# Designing a nanobody against a Prevotella prephenate dehydratase

The target is prephenate dehydratase from an unclassified Prevotella, possibly a single domain of it: MCDPWNADSLRDLHQVDKASLVFAVPHEEGQLSQILSIFSFYKINLTKIQSLPIIGREWEYLFYVDVTYNDYIRYRQSIDAVRPLTKALKILGEYVAKN

The starting binder is a 118-residue nanobody, numbered sequentially along its chain: QVKLEESGGGLVQAGGSLRLSCAASGSVSNIVNIGWFRQAPGKEREFVADIIPNLGLIYYADSVKGRFTIYRDNYKNTVYLQMNSLKPEDTAVYYCNAGLLNSGTIYWGQGTQVTVSS

Modelled complex:
Amino acid sequence: MCDPWNADSLRDLHQVDKASLVFAVPHEEGQLSQILSIFSFYKINLTKIQSLPIIGREWEYLFYVDVTYNDYIRYRQSIDAVRPLTKALKILGEYVAKN
Amino acid sequence: QVKLEESGGGLVQAGGSLRLSCAASGSVSNIVNIGWFRQAPGKEREFVADIIPNLGLIYYADSVKGRFTIYRDNYKNTVYLQMNSLKPEDTAVYYCNAGLLNSGTIYWGQGTQVTVSS
Repeated sequence: MCDPWNADSLRDLHQVDKASLVFAVPHEEGQLSQILSIFSFYKINLTKIQSLPIIGREWEYLFYVDVTYNDYIRYRQSIDAVRPLTKALKILGEYVAKN
Repeated sequence: QVKLEESGGGLVQAGGSLRLSCAASGSVSNIVNIGWFRQAPGKEREFVADIIPNLGLIYYADSVKGRFTIYRDNYKNTVYLQMNSLKPEDTAVYYCNAGLLNSGTIYWGQGTQVTVSS
């Protein structure tokens, strides 16, 4: 029987602590605020947020965000919690912050 | 600076098909959406279709839904508009446009003429 998975000395499979995301949100009252509250609950720090209106779609906004986090699993849980509030969401990349 | 170059316009009979291409060059990593507008003589420029590449979201005007298809190829930076079942009312100059990340900058191509004869 193979040792499946674990030793704490092998745990650092996810050394990343920063991510860039893009998501689309209907322009509805309180929608962005809900998303930001979820990130806050999961202790995800937003270091950059930029909104862009979608040309020809005045009722939808595109958000590009950079986040930092201390716990990869909690960060992924935050993504799972935010995704249903978005029309679409993509992780553009996950990185090691360099300071 | 982004540069947009359209191609593929021409004369076609009603019921026919054309494929327009829009090739983007320059600082293309900042493009967040890219799409098509058209302008017939004496009319205002109207929305046709666009795509948000990073999210795979696609939008069509009601007048072209079911007949036109917008898509990217595997080369990135090029967007196509496949136009099927063309009607004389589709006759217009078709413009590619792109929106950039820091909103307020919109780039337009030179336009390509599409003429649909009865």

The site lies mostly on the target's strands, taking in Val22 to Ala24, Lys48, Gln50, Leu52 to Ile54, Glu60, Leu62, Tyr64, Lys87 to Lys90 and Leu92. A loop adds Ile55, Gly56 and Arg57. All structures and binding effects here are computed, so however plausible they look, they remain predictions. Each candidate is compared with the parent, the best design up to that point.

## CDR2 and the strands

The first candidate, Tyr59Phe, scores below the parent. The binder's Tyr59 packs against target Arg57 and Glu60 and hydrogen-bonds to Glu60 and Lys87. Phenylalanine keeps the ring without the hydroxyl, and the complex cannot be modelled with confidence. The polar tip probably matters among these charged neighbours.

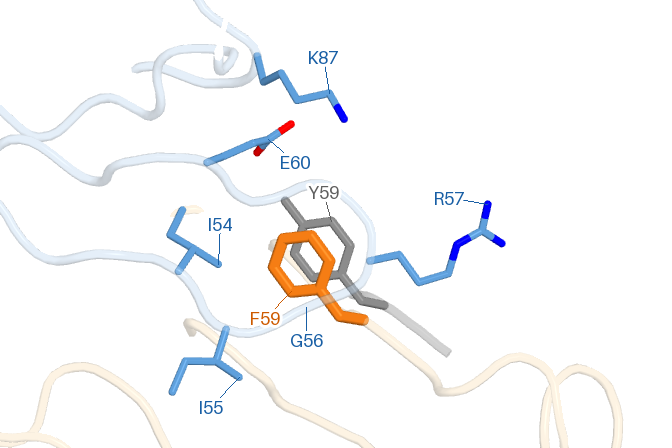
Tyr59Phe near target Arg57, Glu60 and Lys87, with the old side chain gray, the new one orange and target residues blue. The close-ups each come from a single predicted structure, whose polar contacts are dashed; the text follows the consensus of the predictions, so the two can differ.

With Leu55Ile, predicted affinity is lower. The binder's Leu55 rests on a hydrophobic patch formed by target Val22, Phe23, Ala24, Ala88 and Leu89. Isoleucine is equally large but branches nearer the backbone, and it yields no reliable pose, suggesting that shape matters here.

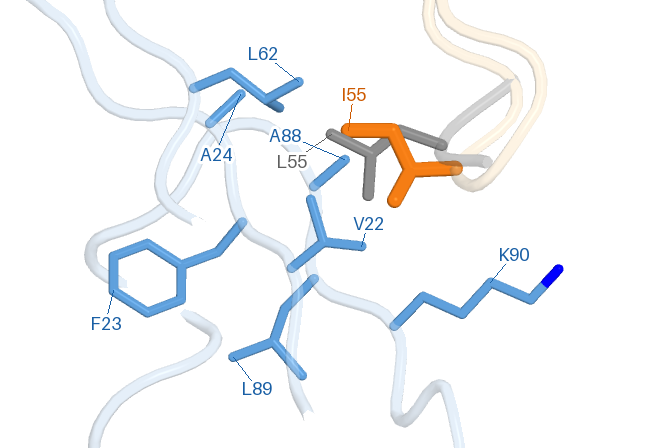
Leu55Ile beside target Val22, Phe23, Ala24, Ala88 and Leu89.

Leu55Val together with Leu57Phe weakens predicted binding. Valine offers that patch a shorter side chain, while phenylalanine enlarges the binder residue lying against target Ala88. The placement becomes uncertain, and either mutation could be responsible.

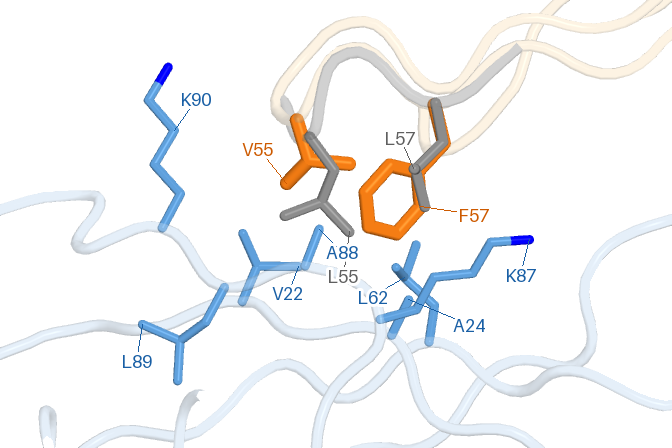
Leu55Val and Leu57Phe, laid onto the parent's pose, near target Val22, Ala24 and Ala88.

## CDR3 and neighbouring CDR2 positions

Leu101Ser scores below the parent. Leucine at this CDR3 position packs against target Gln50 and Tyr64. Small, polar serine would cover little of that surface, although no dependable model emerges to confirm this.

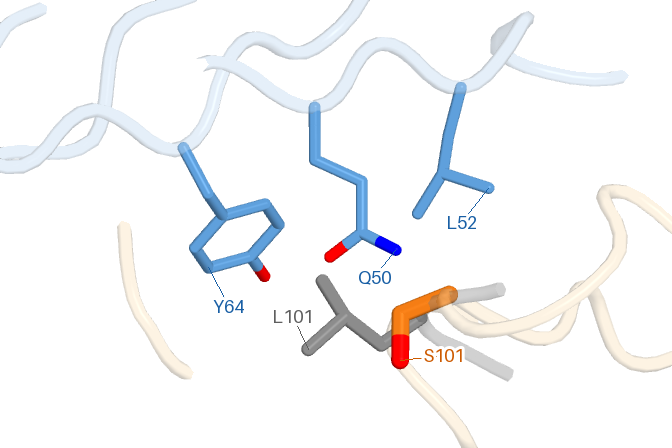
Leu101Ser near target Gln50, Leu52 and Tyr64.

Predicted binding is far stronger with Gly99Leu. The glycine only grazes target Ile55, and the leucine lightly brushes target Leu52 and Pro53, while the binder's Tyr59 loses its hydrogen bond to target Glu60. These contacts do not explain so large a gain, though replacing a flexible glycine may steady CDR3. This candidate becomes the parent.

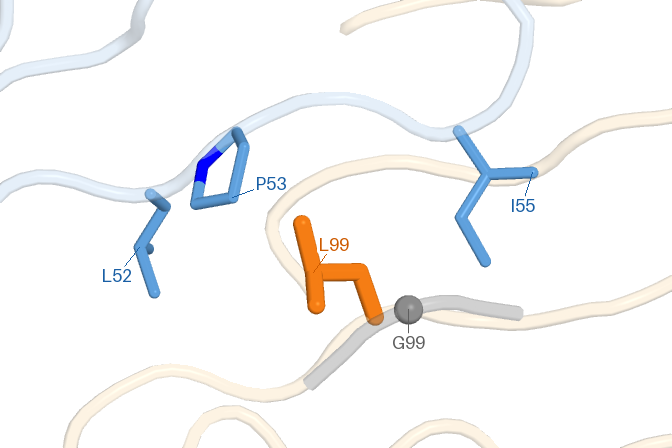
Gly99Leu near target Leu52, Pro53 and Ile55.

Back in CDR2, Tyr59Trp scores far below the new parent. The binder's tyrosine now lies against target Arg57 and Trp59, and the replacement keeps only the Arg57 contact. Its larger ring system apparently fits less well.

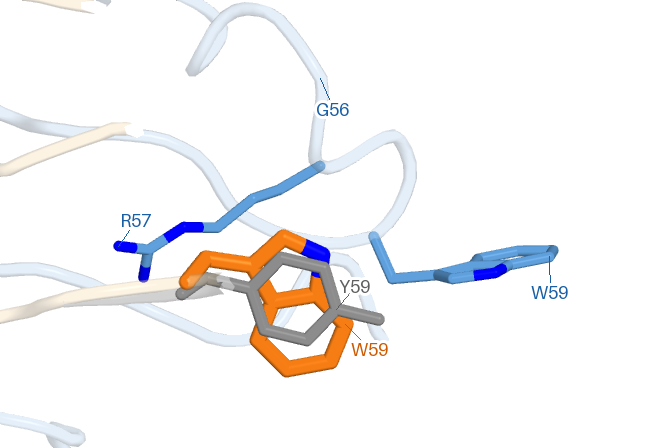
Tyr59Trp beside target Gly56, Arg57 and Trp59.

Leu100Trp gives a much lower predicted affinity. The leucine makes slight contact with target Leu52, whereas tryptophan finds no lasting partner. Nearby, the binder's Asn102 loses hydrogen bonds to target Lys48 and Gln50, although the backbone of binder Leu101 gains one to Gln50. The bulky ring may be rearranging CDR3.

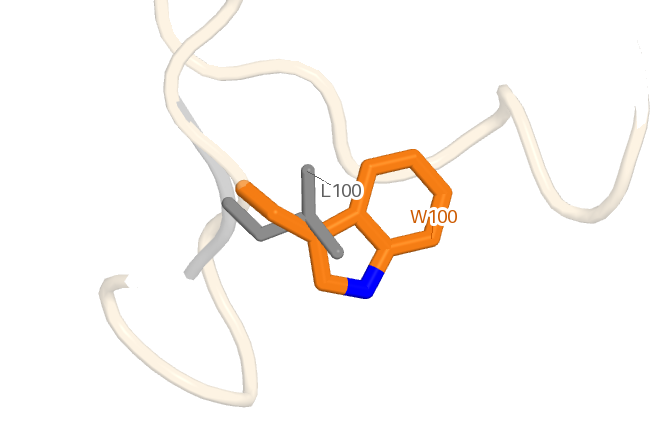
Leu100Trp, with no target residue close enough to be drawn.

The pair Ile52Val and Asn54Phe also scores far below the parent. The binder's Ile52 packs against target Ile54, Arg57 and Leu62, and its Asn54 hydrogen-bonds to target Tyr64 and touches Leu92. Valine trims the first side chain, and phenylalanine cannot make the hydrogen bond of the second. No convincing pose results, and the two effects cannot be separated.

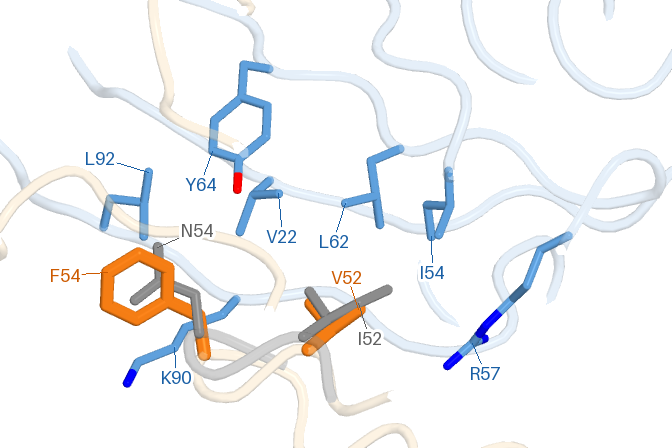
Ile52Val and Asn54Phe near target Ile54, Arg57, Leu62, Tyr64 and Leu92.

For Leu101Thr, predicted binding is weaker. Threonine hydrogen-bonds to target Gln50 through both side chain and backbone, but leucine's packing against target Tyr64 disappears, as does the bond from binder Asn102 to target Lys48. Taken with serine, this suggests that hydrophobic cover is worth more here than added polar contacts.

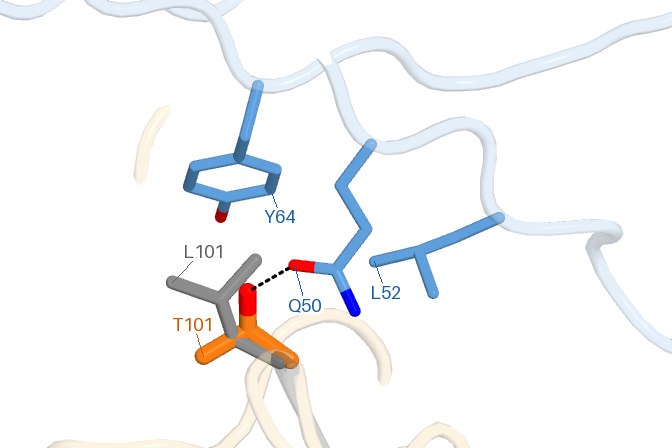
Leu101Thr beside target Gln50, Leu52 and Tyr64.

Tyr59Arg lowers predicted affinity sharply. Arginine exchanges the contacts with target Arg57 and Trp59 for packing on target Ile54 and a hydrogen bond to the Ile55 backbone. The binder's Val32 also loses target Leu52. As phenylalanine and tryptophan fall short too, the position seems to favor tyrosine's particular combination of ring and hydroxyl.

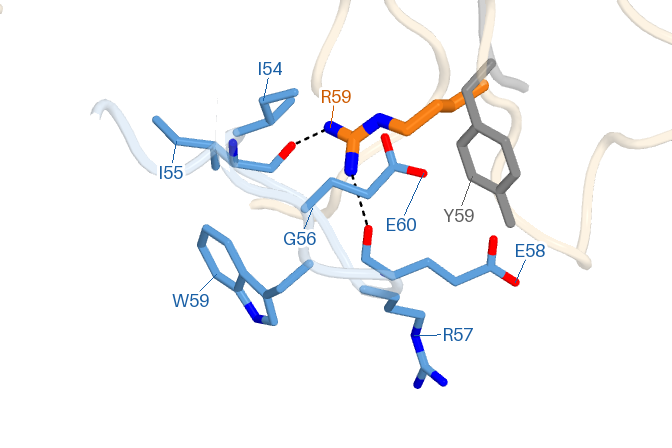
Tyr59Arg near target Ile54, Ile55, Arg57 and Trp59.

Combining Ile52Val with Leu99Gly makes predicted binding much weaker. Valine shortens the side chain facing target Ile54, Arg57 and Leu62, and glycine removes the one brushing target Leu52 and Pro53. The model offers no trustworthy arrangement. Undoing the earlier gain at binder position 99 could account for the drop, so the cost of valine remains unknown.

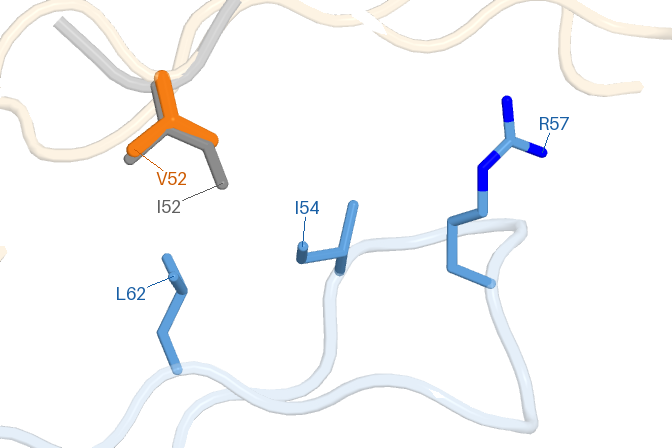
The Ile52Val mutation of this pair, near target Ile54, Arg57 and Leu62.

A candidate carrying Asn54Arg and Leu57Trp scores far below the parent. The binder's Asn54 bonds to target Tyr64, while its Leu57 packs on target Ala88 and makes a backbone hydrogen bond to target Arg57. Both replacements are much larger, and the pose is unresolved. Crowding at either position is a plausible cause.

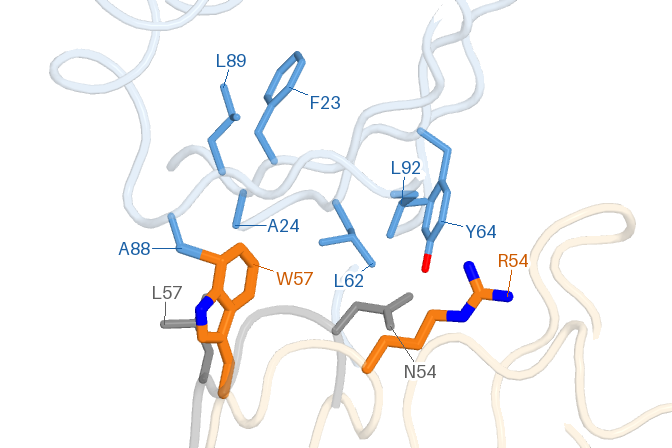
Asn54Arg and Leu57Trp near target Tyr64, Ala88 and Leu92.

## The target's Leu52 to Arg57 stretch and its surroundings

Ile58Phe leaves predicted affinity about the same. The binder's isoleucine scarcely reaches target Arg57, and phenylalanine makes no persistent contact, so the position appears peripheral. Binder Val32 loses its packing on target Leu52 at no evident cost. The parent keeps isoleucine.

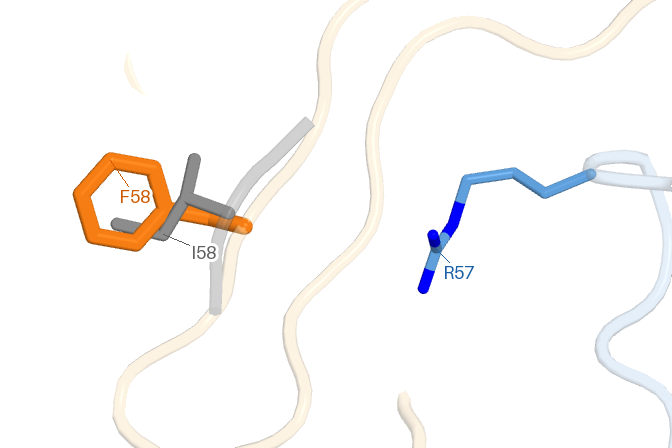
Ile58Phe near target Arg57.

Asp50Asn with Ile106Thr scores far above the parent. The binder's Asp50 forms a salt bridge with target Arg57, whereas neutral asparagine packs on target Ile55 and hydrogen-bonds to its backbone. Binder Asn33 joins in, packing on Ile55 and bonding to the backbones of target Pro53 and Ile55. Meanwhile, threonine gives up the contact that binder Ile106 makes with Ile55. The new backbone bonds may explain the gain, but this comparison cannot divide the credit. Both mutations are carried forward.

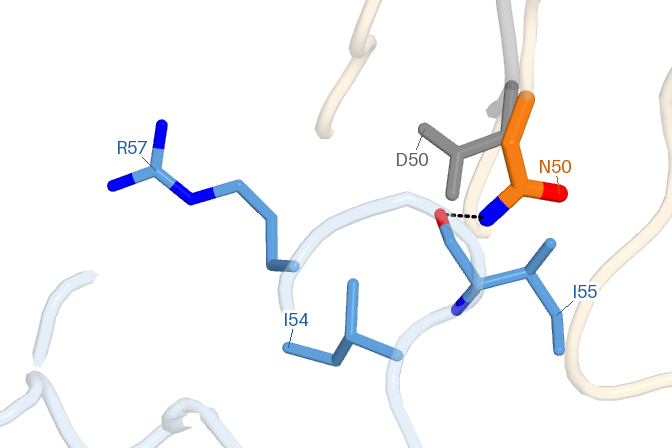
The Asp50Asn mutation of this pair, beside target Ile54, Ile55 and Arg57.

Predicted binding is essentially unchanged by Gly104Asn. Glycine just skims target Leu52, and asparagine makes no regular contact with the target. Binder Leu99 also loses its packing on Leu52, with little apparent consequence. Glycine stays.

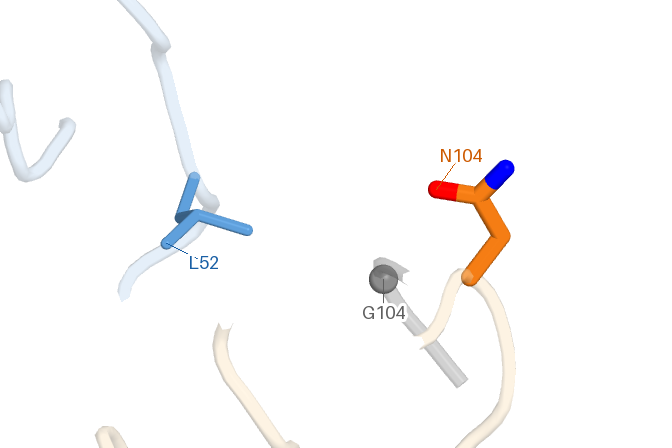
Gly104Asn near target Leu52.

Predicted affinity is higher with Asn54Asp. Aspartate keeps the hydrogen bond to target Tyr64 and the contact with Leu92, and it adds packing on Tyr64. A carboxylate of nearly the same size may accept that bond more strongly than the amide does. The gain comes despite binder Lys65 moving close to the like-charged target Arg57, and this candidate becomes the parent.

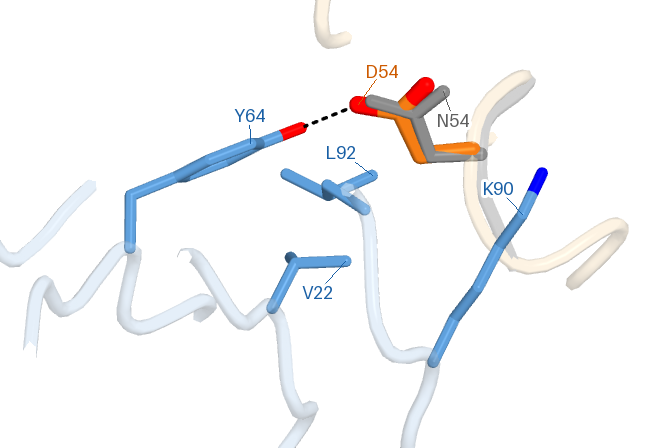
Asn54Asp among target Val22, Tyr64, Lys90 and Leu92.

The reversion Asn50Asp scores below that parent. The salt bridge to target Arg57 returns, and binder Phe37, Phe47 and Thr106 gain packing on the target's loop. However, the backbone hydrogen bonds made by binder Asn50 and Asn33 vanish, along with the contact between binder Val32 and target Leu52. This single mutation shows that asparagine itself helps the prediction, probably because that network is worth more than the salt bridge. Asn50 is retained.

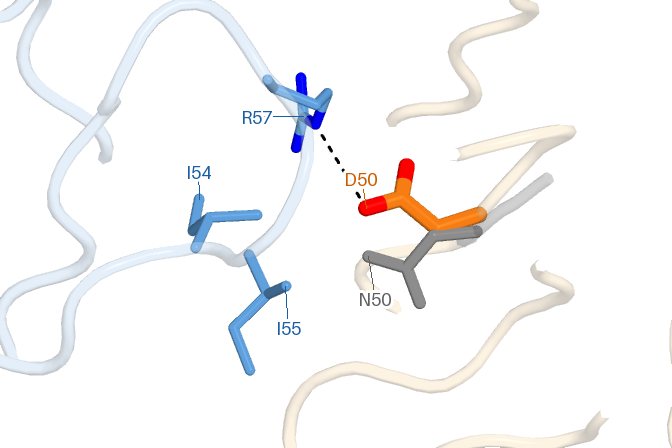
Asn50Asp beside target Ile54, Ile55 and Arg57.

## The whole interface

The best design carries Asp50Asn, Asn54Asp, Gly99Leu and Ile106Thr: QVKLEESGGGLVQAGGSLRLSCAASGSVSNIVNIGWFRQAPGKEREFVANIIPDLGLIYYADSVKGRFTIYRDNYKNTVYLQMNSLKPEDTAVYYCNALLLNSGTTYWGQGTQVTVSS

Its predicted binding is far stronger than that of the starting nanobody, and its interface is modelled with confidence.

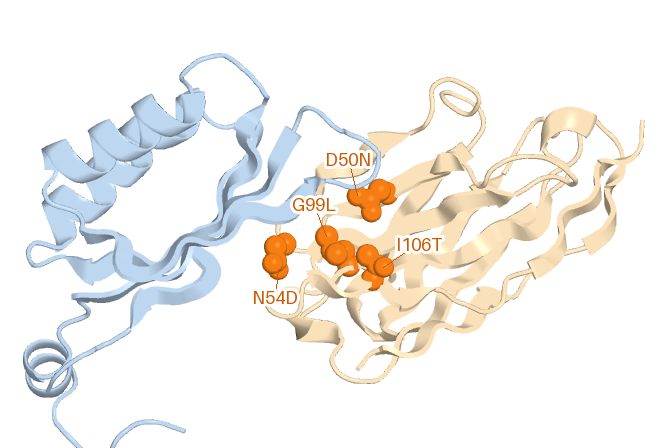
The final complex, with the target pale blue, the binder pale orange and side chains that differ from the start as orange spheres.

The predictions favor well-fitted hydrophobic side chains over the target's strands. That means leucine at binder position 55 for the patch around target Val22 and Ala88, at 101 for target Tyr64, and at 99 for target Leu52 and Pro53. Binder Ile52 and Leu57 add packing, though neither is tested alone. Binder Val32 covers target Leu52 and Tyr64, and framework Phe37 and Phe47 meet target Ile55.

Among polar contacts, the predictions favor aspartate at binder position 54 for target Tyr64, and tyrosine at 59, which in the final model bonds to target Glu60 and Lys87. Neutral asparagine at binder position 50 works with Asn33 to hold the target backbone around Ile55, while binder Asn102 reaches target Lys48.

The changes to avoid are isoleucine at binder position 55, small polar residues at 101, tryptophan at 100, and phenylalanine, tryptophan or arginine at 59. Bulky residues at 54 and 57 are suspect, though they appear only in paired mutations. At position 50, the predictions favor bonding to the target's backbone over pairing charges with its Arg57.